Researcher: The target is a toxin-antitoxin system antitoxin component, TIGR02293 family, from Flavobacteriaceae: MTAVSPLDFDSFENKGLLRYLNIDIPLRNMYDFIELSRNGIDKKALLHLAKTIDFDVKELSHVLNMSERTIQRYDLNKKLNTEASAKVLQLAKLYAKGENIFGDLSRFKSWMEHPSVALAMKKPKELLDTTFGFQLLNEELVRIEHGIFA

The starting nanobody, numbered sequentially along its chain, is: QVQLVETGGGLVQPGGSLRLSCTASGFSIINAFIYWVRQAPGKGLEWLSEILVLAGYISYADSVKGRFTISRDNAKNTLYLQMNSLQPDDTAVYFCAKDKLNKGPRTPDDLYWGQGTQVTVSS

This is the structural model for those sequences.
């Protein structure tokens, strides 16, 4: 099996889960991501991600489609439901991919927060409330990667 | 061959403005991380800004944010640095440089350098 996967496991598999979520388990394929979503991501992992990528609770509320109060009332070991857990994993994967393409996390965070001509002058961060937005951002990152790693 | 040529330096009075050009050959300015860097007399390198045109990514150092602005002419493969509100401590040789590997330079050896252009801010 080659190291290359349609889901870009290289950008996330070896470092991203531990770095962004403080989860130290091996991921070998997409089915492991599915099972992780079904088992649930706990609030502690969510907060680790939020700190790493500089998201506040309002921004998390927007991405997860959960009220700020609900997020704040969970204890640290409370598992998010499958849908929210999948969104946490998607967000972590997006940032891991962006960090790899831009060369460091600070560059990517800055790009996420500034209006982009390629995105109709929207900030990339504003697009994270739908699966279409995540898809659009992933496609834009692939385009950028192809352009700079020629 | 990768080359960068800076032009537009000169003498300007405090509070004045100046526009530098960085013309690239051997690569497209659209597809690369490119930096503006300056070196004042007797000082080390100061990283002023970086740009990746393809991504619409621009970053400025706090020391020049709000006073310096990058723009470009893709047809001429040229970046511009508009410098406003210049002060004597902006006096330096100004370089543009291309990141060899697009991974963020840690040393000057990670860059292709232009020859530099002198900017002097003096009464």
């Amino acid at each position: 099996m080659t190291a290359v996967s349609p889901l870009d496991f290289d950008s996330f598999e070896n470092k991203g889960l531990l770095r962004y979520l403080n989860i130290d388990i091996p991921l070998r394929n997409m089915y492991d991501f599915i099972e992780l979503s079904r088992n649930g991501i706990d609030k502690k992992a969510l907060l680790h991600l939020a700190k790493t990528i500089d998201f506040d609770v309002k921004e998390l509320s927007h991405v997860l489609n959960m009220s700020e109060r609900t997020i704040q009332r969970y204890d640290l070991n409370k598992k998010l439901n499958t849908e929210a857990s999948a969104k946490v994993l998607q967000l972590a994967k997006l940032y891991a991919k962006g960090e790899n393409i831009f060369g460091d996390l600070s560059r990517f965070k800055s790009w996420m927060e500034h209006p982009s001509v390629a995105l109709a002058m929207k900030k990339p961060k504003e697009l994270l409330d739908t699966t279409f937005g995540f898809q659009l951002l992933n496609e834009e990152l692939v385009r950028i990667e192809h352009g700079i790693f020629a | 061959q990768v080359q960068l040529v800076e032009t537009g330096g000169g003498l300007v009075q405090p509070g004045g403005s100046l526009r530098l050009s960085c013309t690239a050959s051997g690569f497209s300015i659209i597809n690369a991380f490119i930096y503006w860097v300056r070196q004042a007399p007797g000082k080390g390198l100061e990283w002023l800004s970086e740009i990746l045109v393809l991504a619409g990514y621009i970053s400025y150092a706090d020391s020049v944010k709000g006073r310096f602005t990058i723009s470009r002419d893709n047809a001429k493969n040229t970046l511009y640095l508009q410098m406003n509100s210049l002060q004597p401590d902006d006096t330096a040789v100004y370089f543009c440089a291309k990141d060899k590997l697009n991974k963020g330079p840690r040393t000057p050896d990670d860059l292709y350098w232009g020859q530099g252009t002198q900017v002097t801010v003096s009464s």

Modeller: All structures and binding effects here are predicted from computed interfaces, not measured.

Researcher: What does the first round, E50->Y + K103->E in the binder's CDR2 and CDR3, do?

Modeller: It is strongly disfavored by the calculation, and no reliable pose emerges. Tyrosine cannot replace E50's salt bridge to target R107, a plausible cost. The other change reverses a charge that only grazes target G103 and R107.

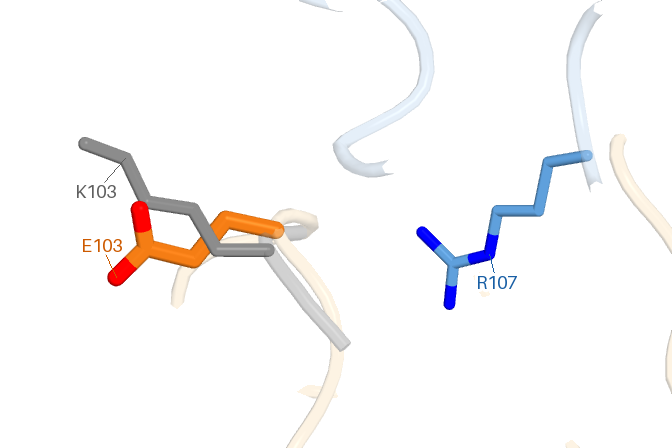
K103->E laid onto the parent pose, with the old side chain gray, the new one orange and target R107 blue. Dashes in these pictures mark polar contacts in a single prediction; the discussion ignores those that don't recur across predictions.

Researcher: How about L54->W + Y57->Q, both in CDR2?

Modeller: The modelled interaction gets much weaker, with no dependable placement. L54 lies against target R143, I144 and G147, where tryptophan may be too bulky. Glutamine removes the aromatic ring that rests on target F102, R107 and W111.

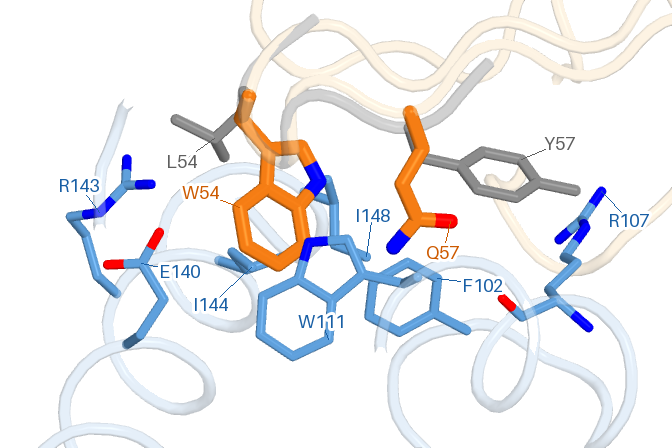
L54->W + Y57->Q on the parent pose, with target F102, R107, W111, R143 and I144.

Researcher: And F33->V in CDR1 + N102->D in CDR3?

Modeller: That is predicted to impair binding severely, leaving the pose uncertain. Valine may not reach target F102 and R107 as F33 does. Binder N102 hydrogen-bonds to the backbone of target I148, and aspartate lacks the amide donor that this bond may need.

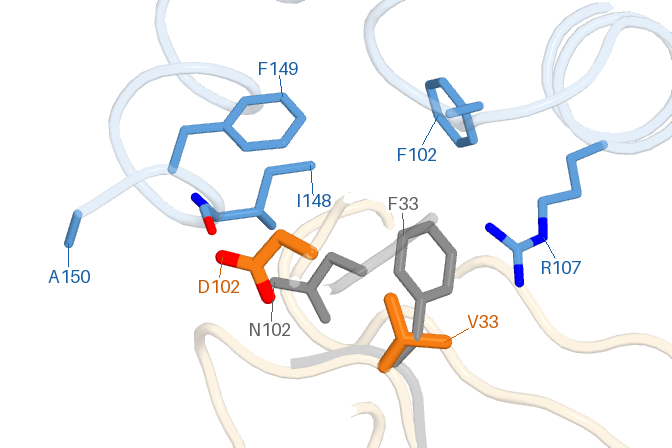
F33->V + N102->D on the parent pose, with target F102, R107, I148 and F149.

Researcher: What about F33->E + G104->R, in the same loops?

Modeller: The calculation heavily disfavors it and settles on no pose. Glutamate puts a charge where a ring meets the hydrophobic target F102. Binder G104 just brushes target R107, so arginine there could add crowding and repulsion.

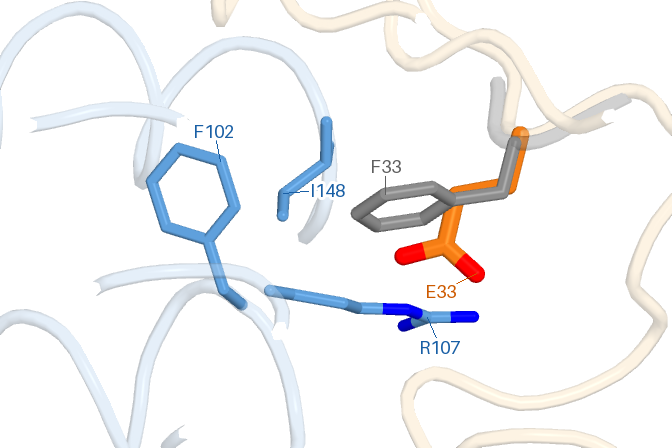
F33->E on the parent pose, with target F102, R107 and I148.

Researcher: How does Y35->F in CDR1 + L54->I fare?

Modeller: The modelled interaction gets much stronger, and this becomes the parent sequence. F35 loses tyrosine's hydrogen bond to target R107. I54 keeps the backbone hydrogen bond to target R143 and the packing against I144 and G147, but no longer leans on R143. Isoleucine's branching may fit better, though these contacts don't explain so large a gain.

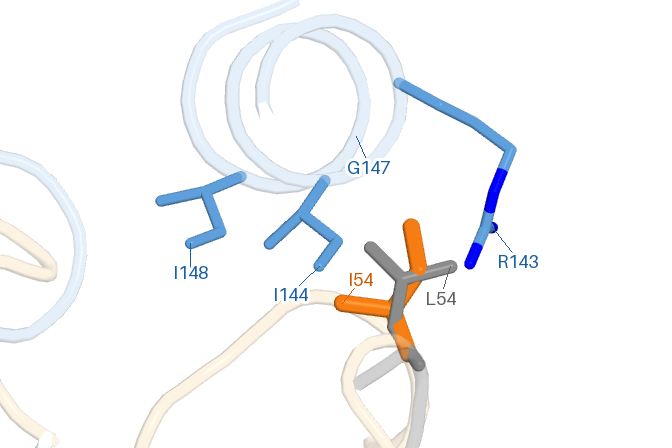
L54->I beside target R143, I144, G147 and I148.

Researcher: What happens with F33->W + T107->D, the latter in CDR3?

Modeller: It is predicted to improve binding, so both changes carry forward. In the parent sequence F33 rests only on target F102, whereas the larger W33 also reaches R107. An indole suits both a phenyl ring and arginine's flat, charged end. Binder position 107 has no lasting contact either way, but its contribution isn't separated.

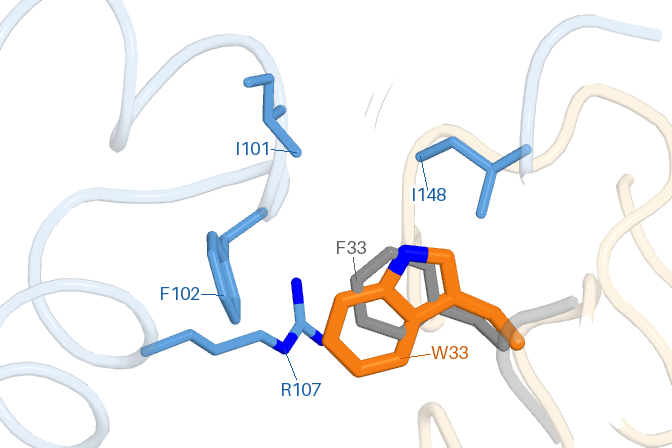
F33->W beside target I101, F102, R107 and I148.

Researcher: And Y57->Q + N102->I?

Modeller: This pair is predicted to be very harmful, and its pose is unresolved. Y57's ring is again lost from target F102, R107 and W111, while isoleucine's side chain cannot hydrogen-bond to the backbone of target I148. Either loss could be responsible.

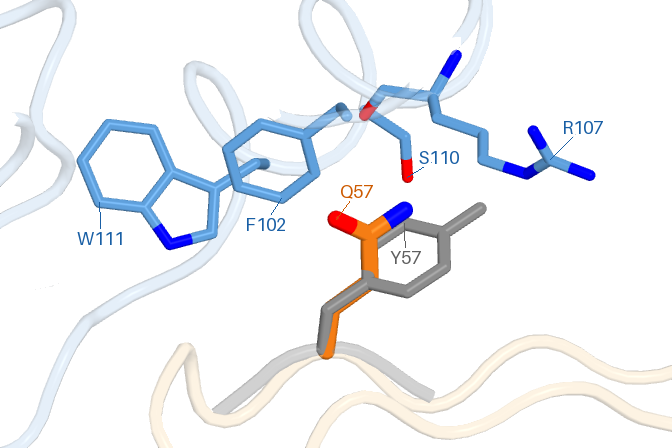
Y57->Q on the parent pose, with target F102, R107, S110 and W111.

Researcher: What does A55->Y + Y57->V do in CDR2?

Modeller: It is sharply disfavored, with no trustworthy pose. A55 nestles against target F102 and I144 and makes a backbone hydrogen bond to W111. Tyrosine probably overfills that space, while valine at 57 offers much less surface than the ring it replaces.

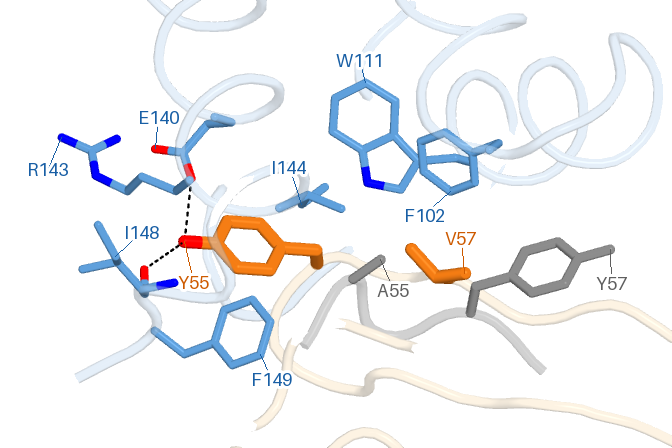
A55->Y + Y57->V with target F102, W111, R143, I144 and I148.

Researcher: How about W33->M + A55->D?

Modeller: The modelled interaction becomes far weaker, and the binder can't be placed reliably. Flexible methionine lacks the flat face that W33 presents to target F102 and R107. Aspartate would probably bury a charge against target F102 and I144.

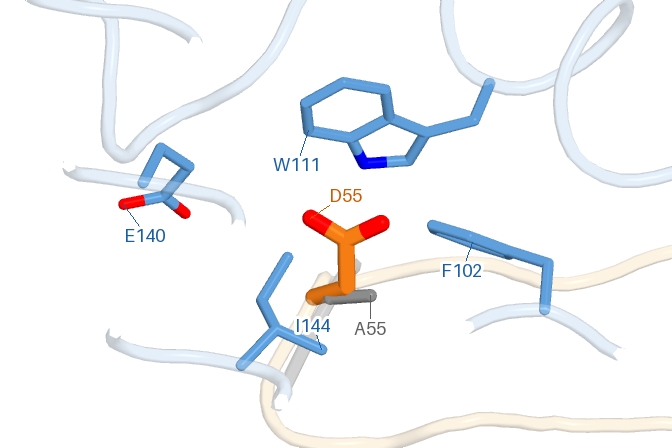
A55->D on the parent pose, with target F102, W111, E140 and I144.

Researcher: What comes of N31->Q in CDR1 + R106->Y in CDR3?

Modeller: It is predicted to impair binding, so the parent sequence stays. Q31 keeps N31's contact with target G147 and adds a hydrogen bond to its backbone. Y106 hydrogen-bonds to target R107, replacing a close approach of like charges. Both look attractive and don't explain the loss, but the pose also shifts, which may cost something elsewhere.

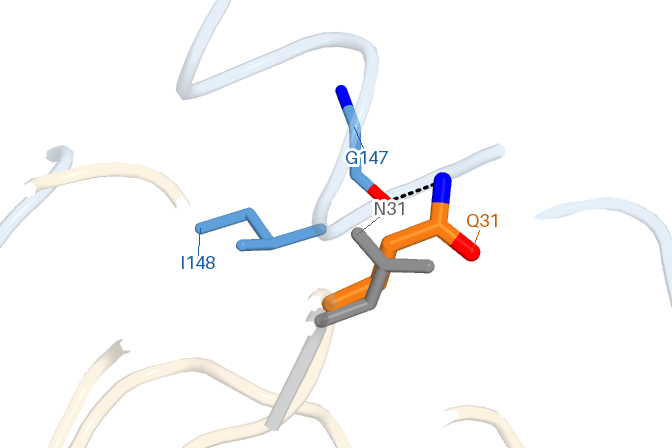
N31->Q beside target G147 and I148.

Researcher: And the neighbors I54->T + A55->I?

Modeller: The calculation strongly disfavors them and yields no clear pose. Threonine makes position 54 smaller and more polar against target I144. Isoleucine at 55 may crowd target F102 and I144, disturbing the backbone bond to W111.

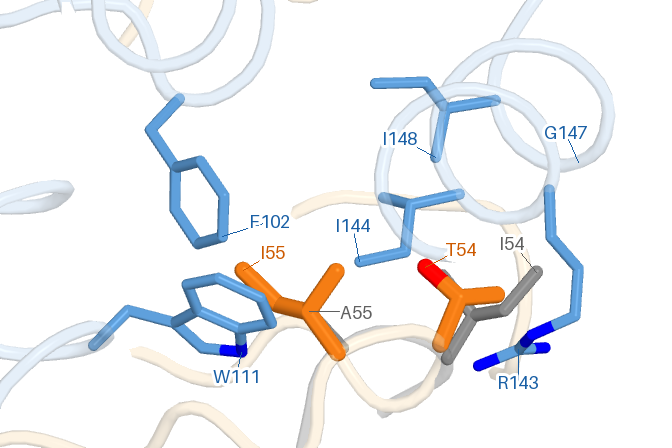
I54->T + A55->I on the parent pose, with target F102, W111, R143 and I144.

Researcher: What about W33->F + I54->L, restoring two starting residues?

Modeller: Predicted binding is greatly impaired. F33 keeps target F102 but loses R107. L54 retains the backbone bond to target R143 and the contact with I144, and adds G147, which I54 no longer reaches in this parent sequence. Ring size and branching may matter more than that added contact, though neither is isolated.

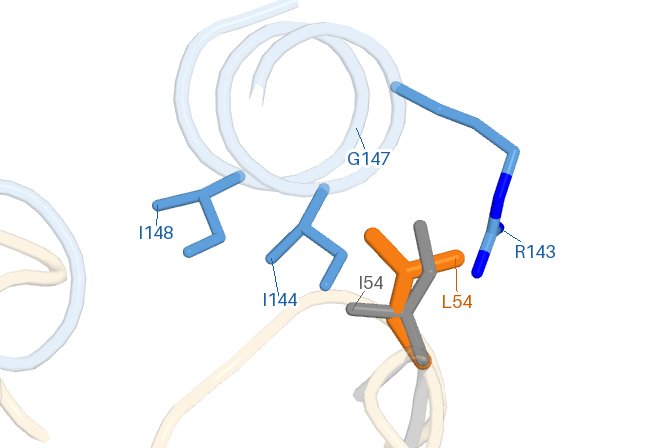
I54->L beside target R143, I144, G147 and I148.

Researcher: How does E50->L + L52->F in CDR2 turn out?

Modeller: It is predicted to be very harmful, with no convincing pose. Leucine cannot form E50's salt bridge to target R107, echoing the first round. Phenylalanine may also be too large where L52 meets target I148.

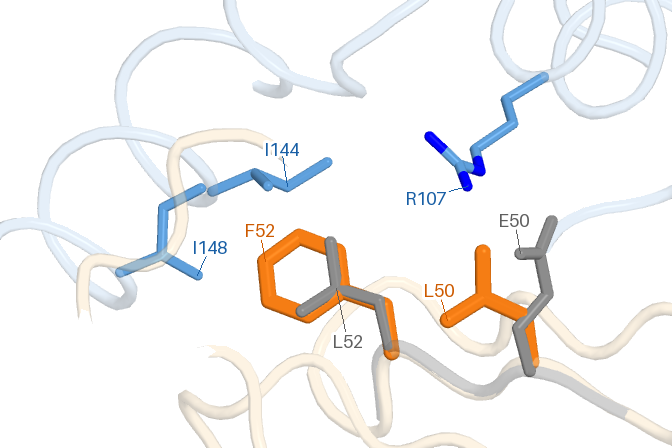
E50->L + L52->F on the parent pose, with target R107, I144 and I148.

Researcher: And F35->Y + P105->S, the latter in CDR3?

Modeller: The calculation favors this pair, making it the parent sequence. Position 35 only skims target R107 before and after, and 105 has no persistent contact. Elsewhere, binder R106 gains a salt bridge to target D104, while E50 loses its packing against R107 but keeps the salt bridge. Removing proline may let CDR3 rearrange, though that is an inference.

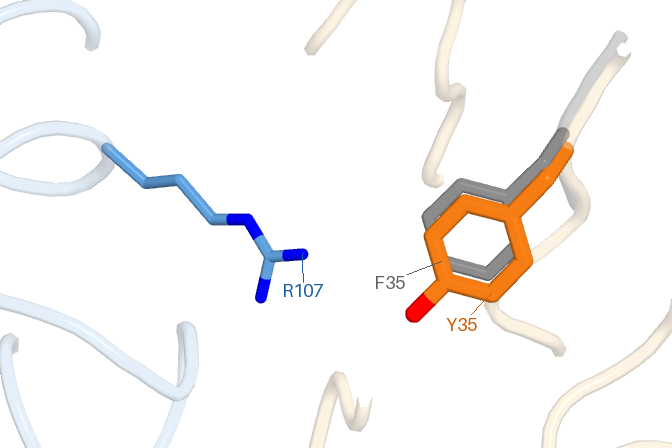
F35->Y beside target R107.

Researcher: What does A55->S + R106->Y do?

Modeller: The modelled interaction weakens greatly, and the pose is uncertain. Tyrosine forfeits the new salt bridge to target D104. Serine is small, but its hydroxyl may be poorly accommodated beside target F102 and I144.

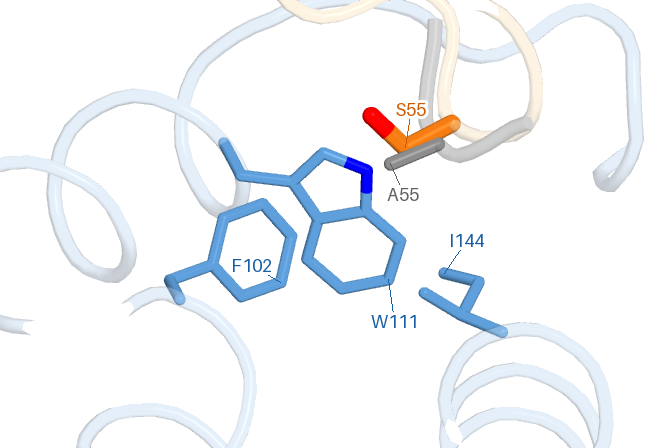
A55->S on the parent pose, with target F102, W111 and I144.

Researcher: How does W33->F + I54->L fare on this parent sequence?

Modeller: It is disfavored again, though less severely. F33 now meets target F102 and R107, as W33 does. L54 keeps target I144 and adds G147 and a backbone bond to R143, and binder E50 regains its packing against R107. The contacts therefore don't account for the decline.

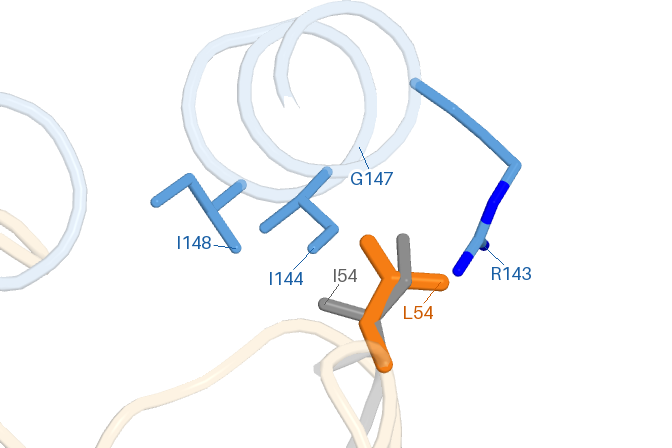
I54->L with target R143, I144, G147 and I148.

Researcher: Which variant ranks best overall?

Modeller: The one from round fourteen, predicted to bind far better than the start. Its net changes are F33->W + L54->I + P105->S + T107->D, giving: QVQLVETGGGLVQPGGSLRLSCTASGFSIINAWIYWVRQAPGKGLEWLSEILVIAGYISYADSVKGRFTISRDNAKNTLYLQMNSLQPDDTAVYFCAKDKLNKGSRDPDDLYWGQGTQVTVSS

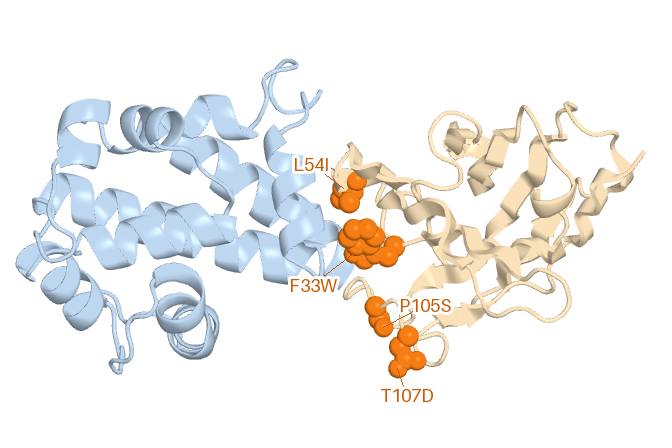
The whole final complex, with the target pale blue, the binder pale orange and side chains that differ from the start as orange spheres.

Researcher: What does this target want from a binder?

Modeller: The predictions favor aromatic residues over target F102 and R107, namely binder W33 and Y57. Along the helix bearing target I144 and I148 they favor aliphatic ones: binder L52, I54 and a small, nonpolar A55, whose backbone bonds to target W111. Polar anchors complete the interface, with binder E50 paired to target R107, R106 to target D104, and N102's amide to the backbone of target I148.

They disfavor variants that shrink the rings at 33 or 57, add bulk or polarity at 55, replace isoleucine at 54, or remove those anchors. Because the changes come in pairs, each preference is inferred, and extra contacts alone don't guarantee a stronger modelled interaction.